The binder covers a broad, mostly helical surface of the GTPase Era from Elusimicrobiota, where aliphatic and aromatic patches lie among charged side chains. It is a 73-residue minibinder with two helices.

Target sequence: MTDKDFKSGFAVMAGLPNAGKSTLLNAVAGGLLSAVSPKPQMTRQNIIALSEGEKHQIIFVDTPGFLEAKYKLQEIMKGSLSQALEEDADVAVFVFDPLQEYSAHKKLISKLQNIKCPLFVLINKADTQPVEKLRKIEEQLKKDLPDIEKTFFISAKQNKGVAEFKTAVAETLPFNPPYFPQGQWTDRWERFYVAEFIREQIFNLYEKEVPYCTYVEVETFTEDLGPKNYIKAKIYVERESQKPIIIGSKGSSIAKLRVSAQKRIEEFLGRKYRLELEVSVEPQWRSSKKCLQKFGFITE

Starting binder: MTEEERIEKVEKEYKLQKKNYERRQARLEKLLERAKKEGGEEGEEMIRFAKEEMRANRRSFILGIIFLLQLLQ

In silico complex, binder last:
């Protein structure tokens, strides 16, 4: 949480069916952390790919809003995802298929005209096309999408031009901590949800400033010990004086938090865990404590 | 676990995460409006805080949806 030079964010991919988005997702994840199922029997994730370097984490998301949903629930969740990403994507990536008519892309181009983040264009399958055709496509795209950040000619299948594209995306991302713990490939979804469930219970059980003045980090997550699965999480606050609020009288508040969070974790993951919570101080984690007091989030 | 049981589990979790997301956003929107009315340096700092928290909350929701979609594959 302290590396101010780290860049992370969401790169949302758009393109027609058969434009090569799935192949591109595999290519961007091929040398780095790949998205995997949280459970051994789960089907491979084809929605997200992670690309990591020493100072960046790119979350590539394939949200083809036109992908057919097998269940009504999937359609509903895809709608919510698309809406949220339209507000929050850090980079948009248009994967253009030069084997399809330009006119086939016009509905997608129209949507992209109003995008609020940097837009990259990838003209895929470039190795199969005459240079003059590619040049004309680029010219027309610049007319229809005047705010294009950069255009790349790539071949996702042959892994050509992909490294340059990844570097350009990484440089465009905002400074931000990584979303997933580095080096925890097999259990990063479990760690994500453990932290989220603890935050959820903090939101439910504590009032005023607590939900907004705490940060939860999973320090230890151990499985495959049978009945002795173990989780240790830290709840960070900005000041020593905030610890008693989290802990409560004789530990009563943190005990309730531990019990409710453990139950929530066990119900979702389907295994039993021993959960340990530790309150730690990270000074200056929030620089707005005075404003939090003024606006009724902190009593003192 | 049957496919129907998995779908039911995911639906229950999605509805809960969406409800929690919407509650958090609504509370932060109220904070944002109060900060705008207050104005000044402290009002501006609270505006930045509320916007940052709304963004962080939305990103957690995005990742949660992606995970739940993954479970239905």
């Amino acid at each position: 949480m302290t590396d101010k030079d780290f860049k992370s964010g969401f790169a949302v991919m758009a393109g027609l069916p058969n434009a090569g988005k799935s192949t591109l997702l595999n290519a961007v994840a091929g040398g780095l952390l790949s998205a995997v199922s949280p459970k051994p029997q789960m089907t491979r994730q084809n929605i997200i790919a992670l690309s990591e370097g020493e100072k960046h984490q790119i979350i590539f998301v394939d949200t083809p809003g036109f992908l057919e949903a097998k269940y009504k629930l999937q359609e509903i969740m895809k709608g919510s995802l698309s809406q949220a990403l339209e507000e929050d994507a850090d980079v948009a990536v248009f994967v253009f298929d030069p084997l399809q008519e330009y006119s086939a892309h016009k509905k997608l181009i129209s949507k992209l005209q109003n995008i609020k983040c940097p837009l990259f264009v990838l003209i895929n399958k470039a190795d199969t096309q005459p240079v003059e055709k590619l040049r004309k496509i680029e010219e027309q795209l610049k007319k229809d999408l005047p705010d294009i950040e950069k255009t790349f000619f790539i071949s996702a299948k042959q892994n050509k031009g992909v490294a340059e594209f990844k570097t350009a995306v990484a440089e465009t991302l905002p400074f931000n901590p990584p979303y997933f713990p580095q080096g925890q490939w097999t259990d990063r979804w479990e760690r994500f949800y453990v932290a989220e469930f603890i935050r959820e219970q903090i939101f439910n059980l504590y009032e005023k400033e607590v939900p907004y003045c705490t940060y939860v980090e999973v320090e230890t997550f151990t499985e495959d010990l049978g009945p002795k699965n173990y989780i240790k999480a830290k709840i960070y606050v900005e000041r020593e004086s905030q610890k008693p609020i989290i802990i409560g009288s004789k530990g009563s508040s943190i005990a309730k938090l531990r019990v409710s969070a453990q139950k929530r974790i066990e119900e979702f993951l389907g295994r039993k865990y021993r959960l340990e919570l530790e309150v730690s101080v990270e000074p200056q984690w929030r620089s707005s404590k005075k404003c939090l007091q003024k606006f009724g989030f902190i009593t003192e | 676990m049957t496919e129907e049981e998995r779908i039911e589990k995911v639906e229950k979790e999605y509805k809960l995460q969406k409800k929690n997301y919407e509650r958090r956003q609504a509370r932060l929107e109220k904070l944002l409006e109060r900060a705008k009315k207050e104005g000044g340096e402290e009002g501006e700092e609270m505006i930045r805080f509320a916007k940052e928290e709304m963004r962080a909350n939305r990103r957690s929701f995005i990742l949660g949806i992606i995970f739940l979609l993954q479970l239905l594959q």

Every structure and outcome here comes from computational prediction, and none has been measured in a laboratory. Each variant is built on and compared with the current lead, initially the starting binder.

## Position 16

Q: What does L16I do in the binder's first helix?

A: It ranks about the same. Leu16 only grazes the target's Glu200 and Arg264, while isoleucine rests against Arg264. This position seems too peripheral for the shape of its branch to matter, and leucine stays.

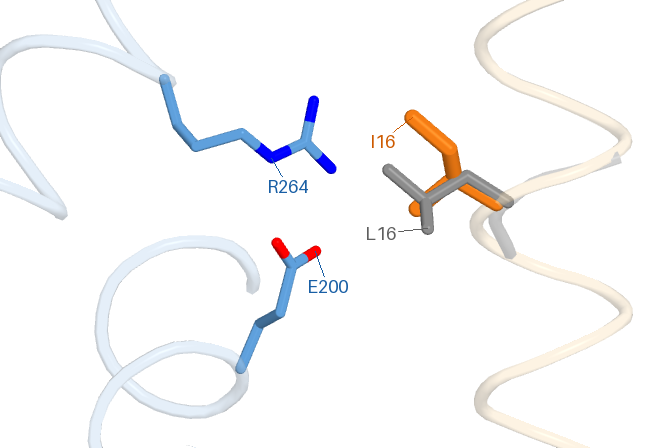
L16I near the target's Glu200 and Arg264, with the old side chain gray, the new one orange and target residues blue. Here and below, any dashes link polar atoms that lie close in one sampled model; the description keeps to bonds found in a majority of the models.

## Position 67

Q: Does F67Y, adding a hydroxyl in the second helix, matter?

A: Predicted affinity is essentially unchanged. Either ring lies against the target's Trp189, Tyr193 and Phe268, so this aromatic patch apparently accepts both. Binder Lys9 loses its contacts with Phe268, and the mutation is not kept.

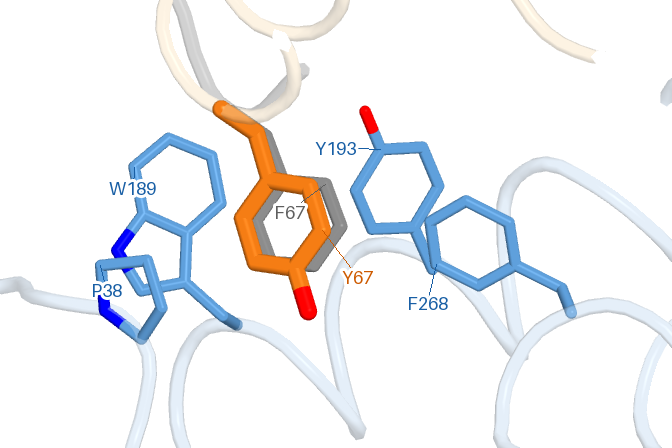
F67Y with the target's Trp189, Tyr193 and Phe268.

## Position 65

Q: How does I65L fare in the second helix?

A: The ranking holds steady. Ile65 contacts the target's Met77, Ser80 and Leu81; leucine gives up Met77 but keeps the others, which is probably enough hydrophobic cover. Isoleucine remains.

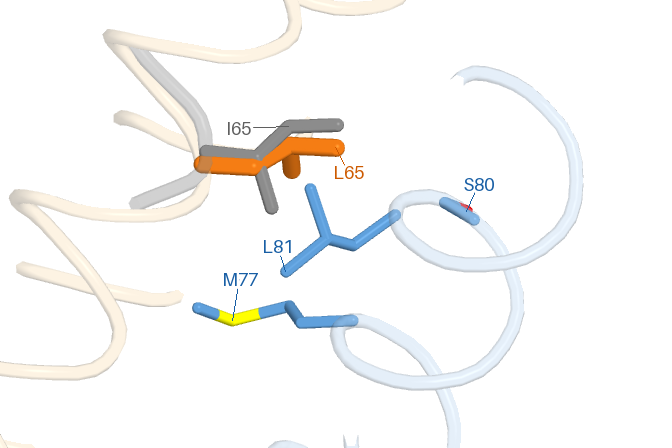
I65L beside the target's Met77, Ser80 and Leu81.

## Positions 7 and 67

Q: What about I7V/F67Y, a mutation in each helix?

A: The pair is computed to be neutral. Valine, though shorter than isoleucine, still reaches the target's Tyr71, and binder Tyr67 preserves the aromatic contacts. Neither mutation is adopted.

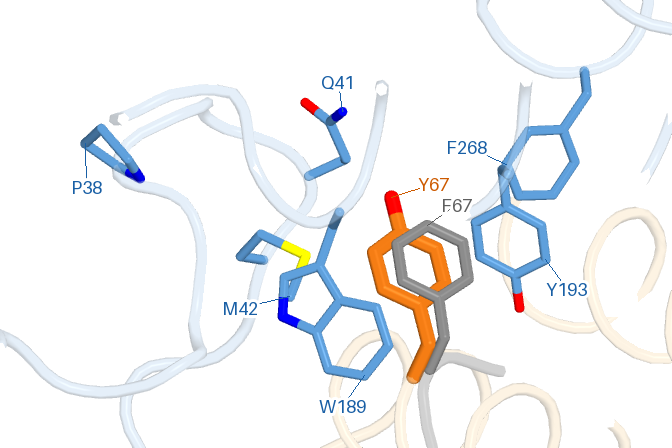
F67Y in the I7V/F67Y variant, with the target's Trp189, Tyr193 and Phe268.

## Positions 50 and 67

Q: And A50Y/F67Y, placing two tyrosines on the second helix?

A: This variant ranks level with the current lead and is set aside. Ala50 has no consistent target contact, and the much larger tyrosine merely brushes the target's Glu209, so its ring probably buries little. Binder Tyr67 keeps its aromatic partners.

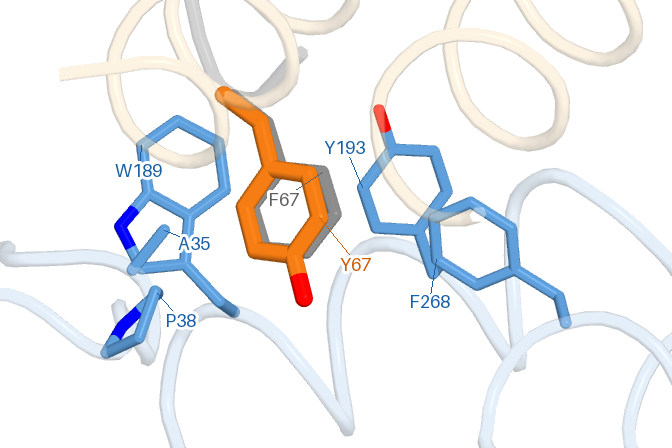
F67Y in the A50Y/F67Y variant, near the target's Trp189, Tyr193 and Phe268.

## Position 48

Q: What follows from R48E, a charge reversal in the second helix?

A: Predicted binding hardly moves. Neither side chain makes steady contact with the target, which likely explains the indifference to charge. Arginine stays.

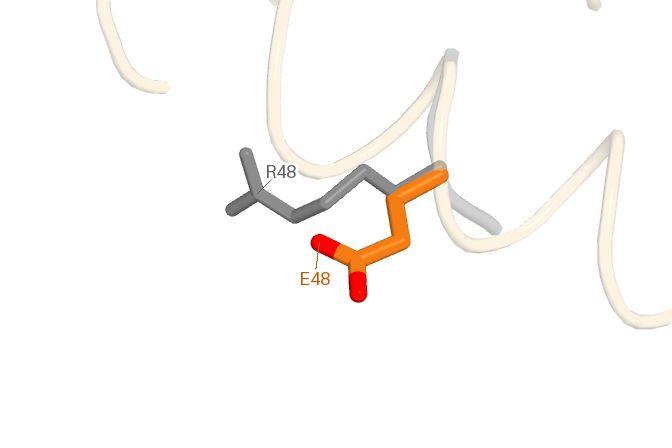
R48E, with no target residue near enough to draw.

## Positions 27 and 53

Q: How does R27W/E53N, removing a charge from each helix, compare?

A: It ranks better and becomes the current lead. Arg27 touches the target's Tyr212 and hydrogen-bonds to the Lys208 backbone; tryptophan gives up that bond and lies across Lys208, Glu209 and Tyr212. At binder position 53, a salt bridge to the target's Arg286 gives way to asparagine resting on Tyr212.

Burying more surface around this tyrosine plausibly outweighs the lost polar bonds, which compete with water. Since the mutations come together, neither can be credited alone.

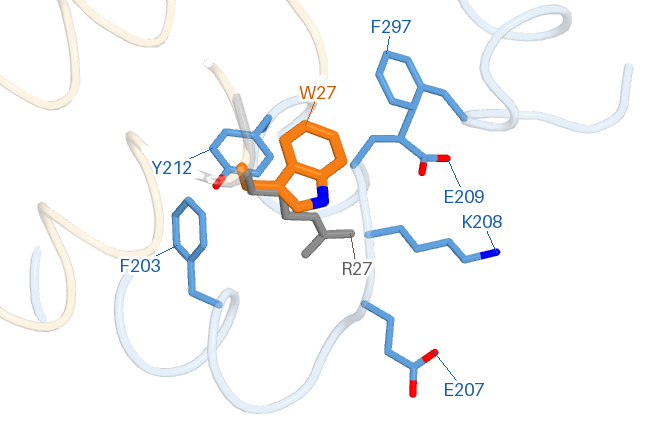
R27W with the target's Lys208, Glu209 and Tyr212.

## Positions 42 and 63

Q: What happens with E42V/L63K in the second helix?

A: The pair is predicted to impair binding and is dropped. Glu42 touches the target's Cys291 and forms a salt bridge with Lys294, which valine scarcely reaches. Leu63 sits among the target's Phe10, Phe180 and Phe192; lysine loses Phe10, although it contacts Tyr179 and hydrogen-bonds to its backbone.

Stripping water from a charge among aromatic rings is probably costly, but the lost salt bridge may also contribute.

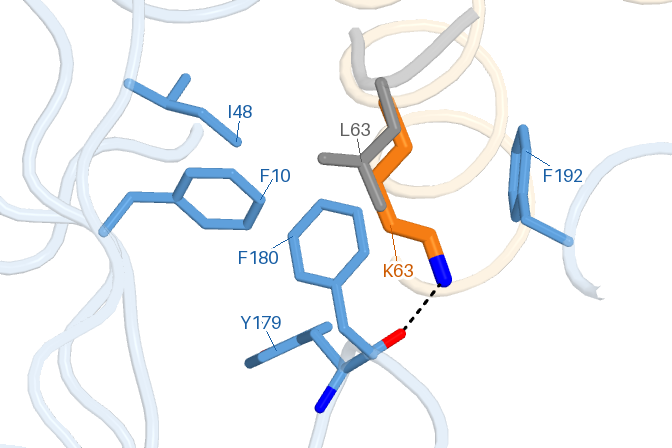
L63K among the target's Phe10, Tyr179, Phe180 and Phe192.

## Position 70

Q: Does Q70L, near the end of the second helix, shift the ranking?

A: No, it is about even. Glutamine leans on the target's Ile47, whereas leucine meets Trp189. One contact seems simply to replace another, and glutamine is retained.

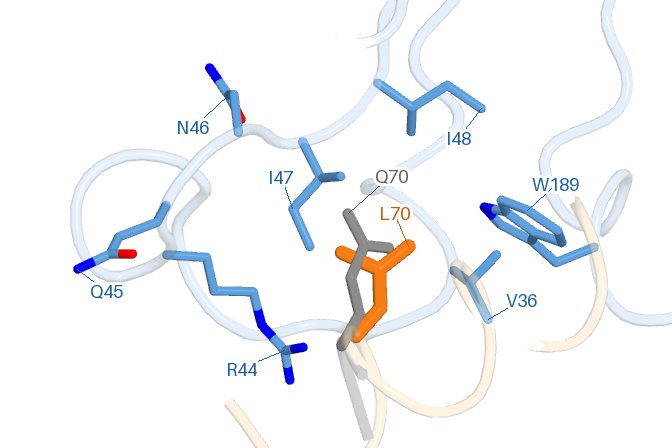
Q70L near the target's Ile47 and Trp189.

## Position 52

Q: What is the effect of E52Q, neutralizing an acid in the second helix?

A: The computed effect is negligible. In the current lead, Glu52 forms a salt bridge with the target's Arg286, while glutamine finds no steady partner. That bridge apparently contributes little, though glutamate stays.

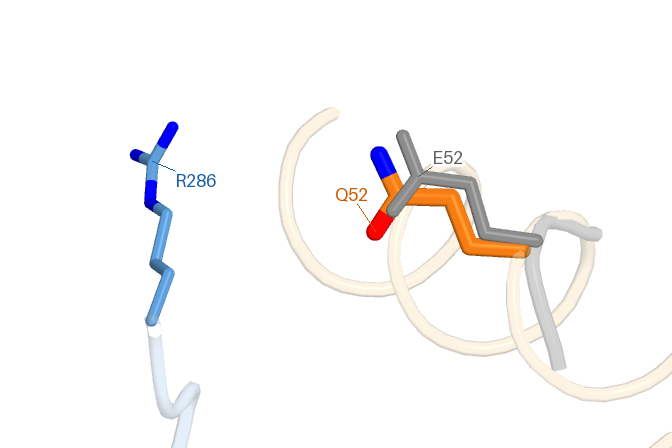
E52Q beside the target's Arg286.

## Position 64

Q: What does G64M do within the second helix?

A: It is predicted to improve binding, and joins R27W/E53N in the current lead. Glycine offers only a backbone hydrogen bond to the target's Tyr193. Methionine replaces this with side-chain contacts to Phe192, Tyr193 and Glu196.

Its flexible, nonpolar chain likely fills space that glycine leaves empty. Methionine also favors a helix more than glycine does, which may contribute.

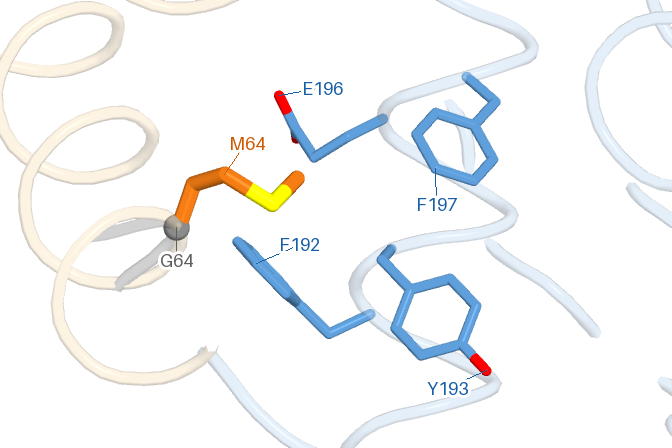
G64M against the target's Phe192, Tyr193 and Glu196.

## Positions 49 and 58

Q: How does F49M/R58K perform in the second helix?

A: It ranks worse, and the current lead stands. Phe49 nestles among the target's Tyr212, Cys213, Arg286, Cys291 and Leu292, of which methionine keeps only Cys291. Arg58 forms salt bridges with the target's Glu87 and Asp88, but lysine bridges only to Glu87.

A flat ring probably fills the first site more fully, and arginine's broad charged tip may span neighboring acids more easily. Either loss could be responsible.

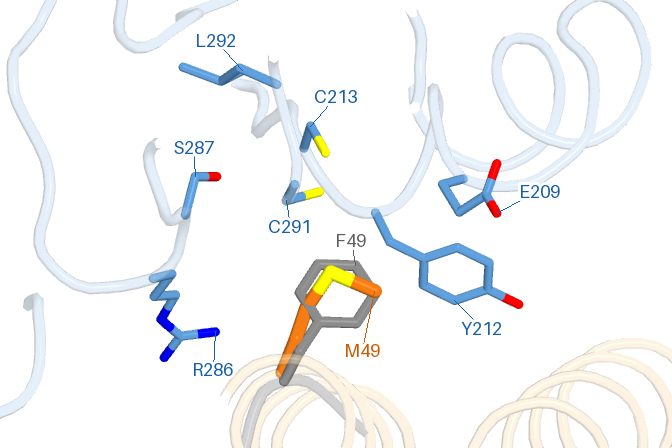
F49M with the target's Tyr212, Cys213, Arg286, Cys291 and Leu292.

## Position 34

Q: What comes of R34K, late in the first helix?

A: The variant ties with the current lead, where Arg34 has no lasting target contact. Lysine just skims the target's Phe295 and Phe297, apparently too lightly to matter, and is not kept.

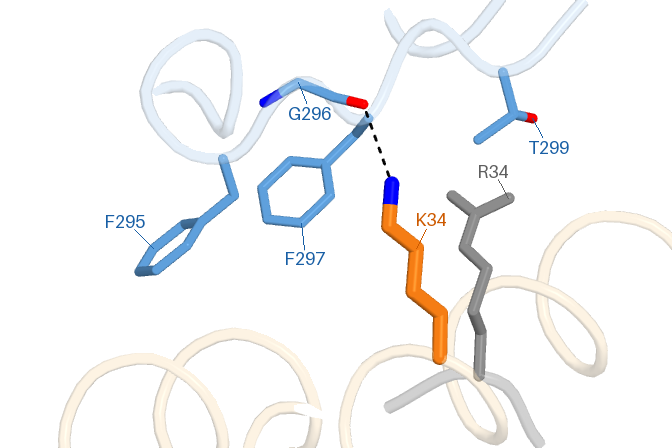
R34K near the target's Phe295 and Phe297.

## Positions 6 and 45

Q: What about R6N/E45L, one mutation early in each helix?

A: Predicted affinity stays much the same. Binder position 6 has no steady target contact with either residue. Glu45 grazes the target's Ser288 and Cys291, and leucine only Cys291, so the added hydrophobic surface probably goes unused. Neither is carried forward.

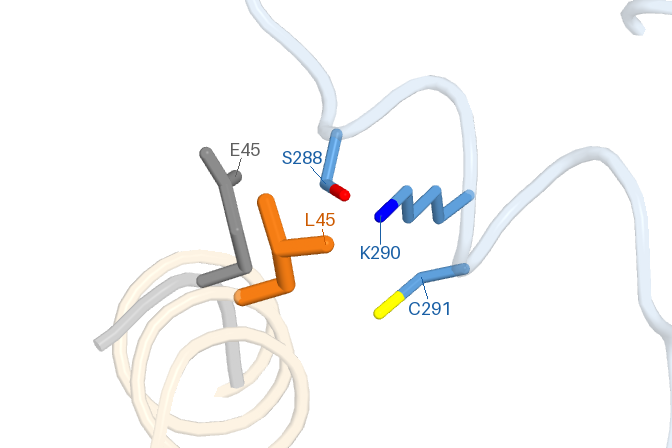
E45L near the target's Ser288 and Cys291.

## Position 68

Q: How does a larger side chain, L68F, fare in the second helix?

A: It is computed to be unfavorable, so leucine remains. Leu68 hardly touches the target's Met77, whereas phenylalanine presses on Met77 and Tyr193. Elsewhere, however, binder Val10 loses the target's Leu73, and binder Tyr14 and Phe61 lose packing against the target's Ser80. The ring may wedge the surfaces apart, gaining locally at its neighbors' expense.

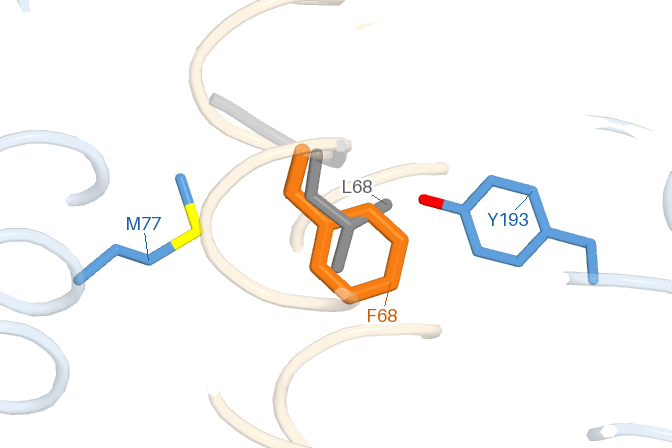
L68F with the target's Met77 and Tyr193.

## Position 49

Q: What does the extra hydroxyl of F49Y do?

A: It is expected to hurt binding and is discarded. Tyrosine only brushes the target's Tyr212, Cys213, Arg286 and Leu292, where phenylalanine fits closely, and it loses Cys291. The pocket may lack room or a hydrogen-bond partner for the hydroxyl. Together with the loosened contacts of methionine, this suggests a specific fit for phenylalanine.

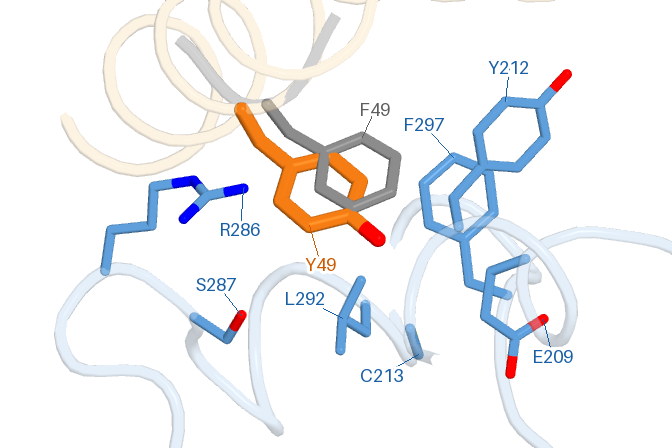
F49Y among the target's Tyr212, Cys213, Arg286 and Leu292.

## Position 3

Q: What results from E3D at the start of the first helix?

A: The ranking is practically unchanged. Glu3 forms a salt bridge with the target's Lys70 and a hydrogen bond with Tyr71; the shorter aspartate loses both and only grazes Tyr71. These peripheral bonds seem dispensable, but glutamate stays.

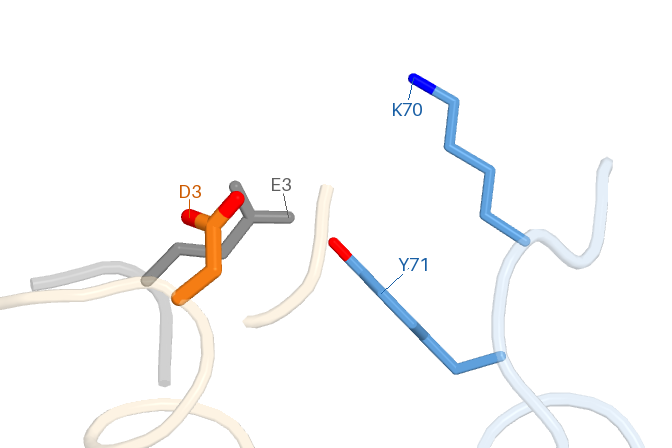
E3D beside the target's Lys70 and Tyr71.

## What the target wants

The best design overall carries R27W/E53N/G64M. It ranks far better than the starting binder, and its interface is predicted with confidence.

Final binder: MTEEERIEKVEKEYKLQKKNYERRQAWLEKLLERAKKEGGEEGEEMIRFAKENMRANRRSFILMIIFLLQLLQ

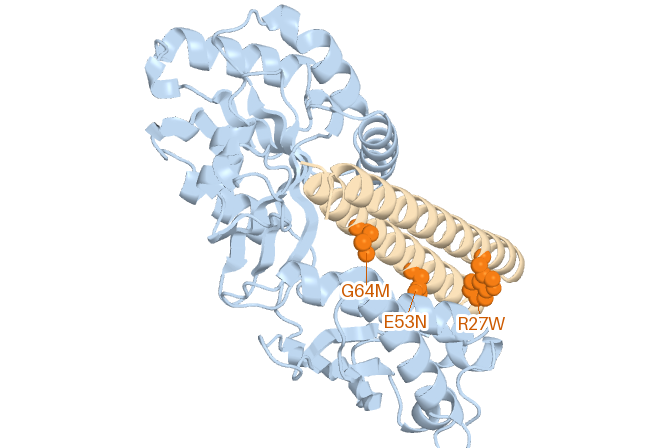
The final complex, with the target pale blue, the binder pale orange and side chains that differ from the start as orange spheres.

The predictions favor a hydrophobic face along the binder's second helix. Leu63, Met64 and Phe67 cover the target's aromatic residues around Phe192 and Tyr193, with methionine preferred over glycine at 64 and either phenylalanine or tyrosine accepted at 67. Binder Ile62, Ile65, Ile66 and Leu69 cover the patch around the target's Met77 and Leu81, although only 65 is varied, and it tolerates leucine.

Around the target's Tyr212, the predictions favor phenylalanine at binder position 49, along with tryptophan at 27 and asparagine at 53 as a pair. They also support keeping binder Arg58 opposite the target's Glu87 and Asp88, and binder Glu42 opposite the target's Lys294, though neither is changed alone. Salt bridges from binder positions 3 and 52 appear to matter little.

The changes to avoid, as computed, are tyrosine at 49, phenylalanine at 68, and the pairs E42V/L63K and F49M/R58K. Added bulk appears useful where it fills a gap while leaving neighboring contacts intact.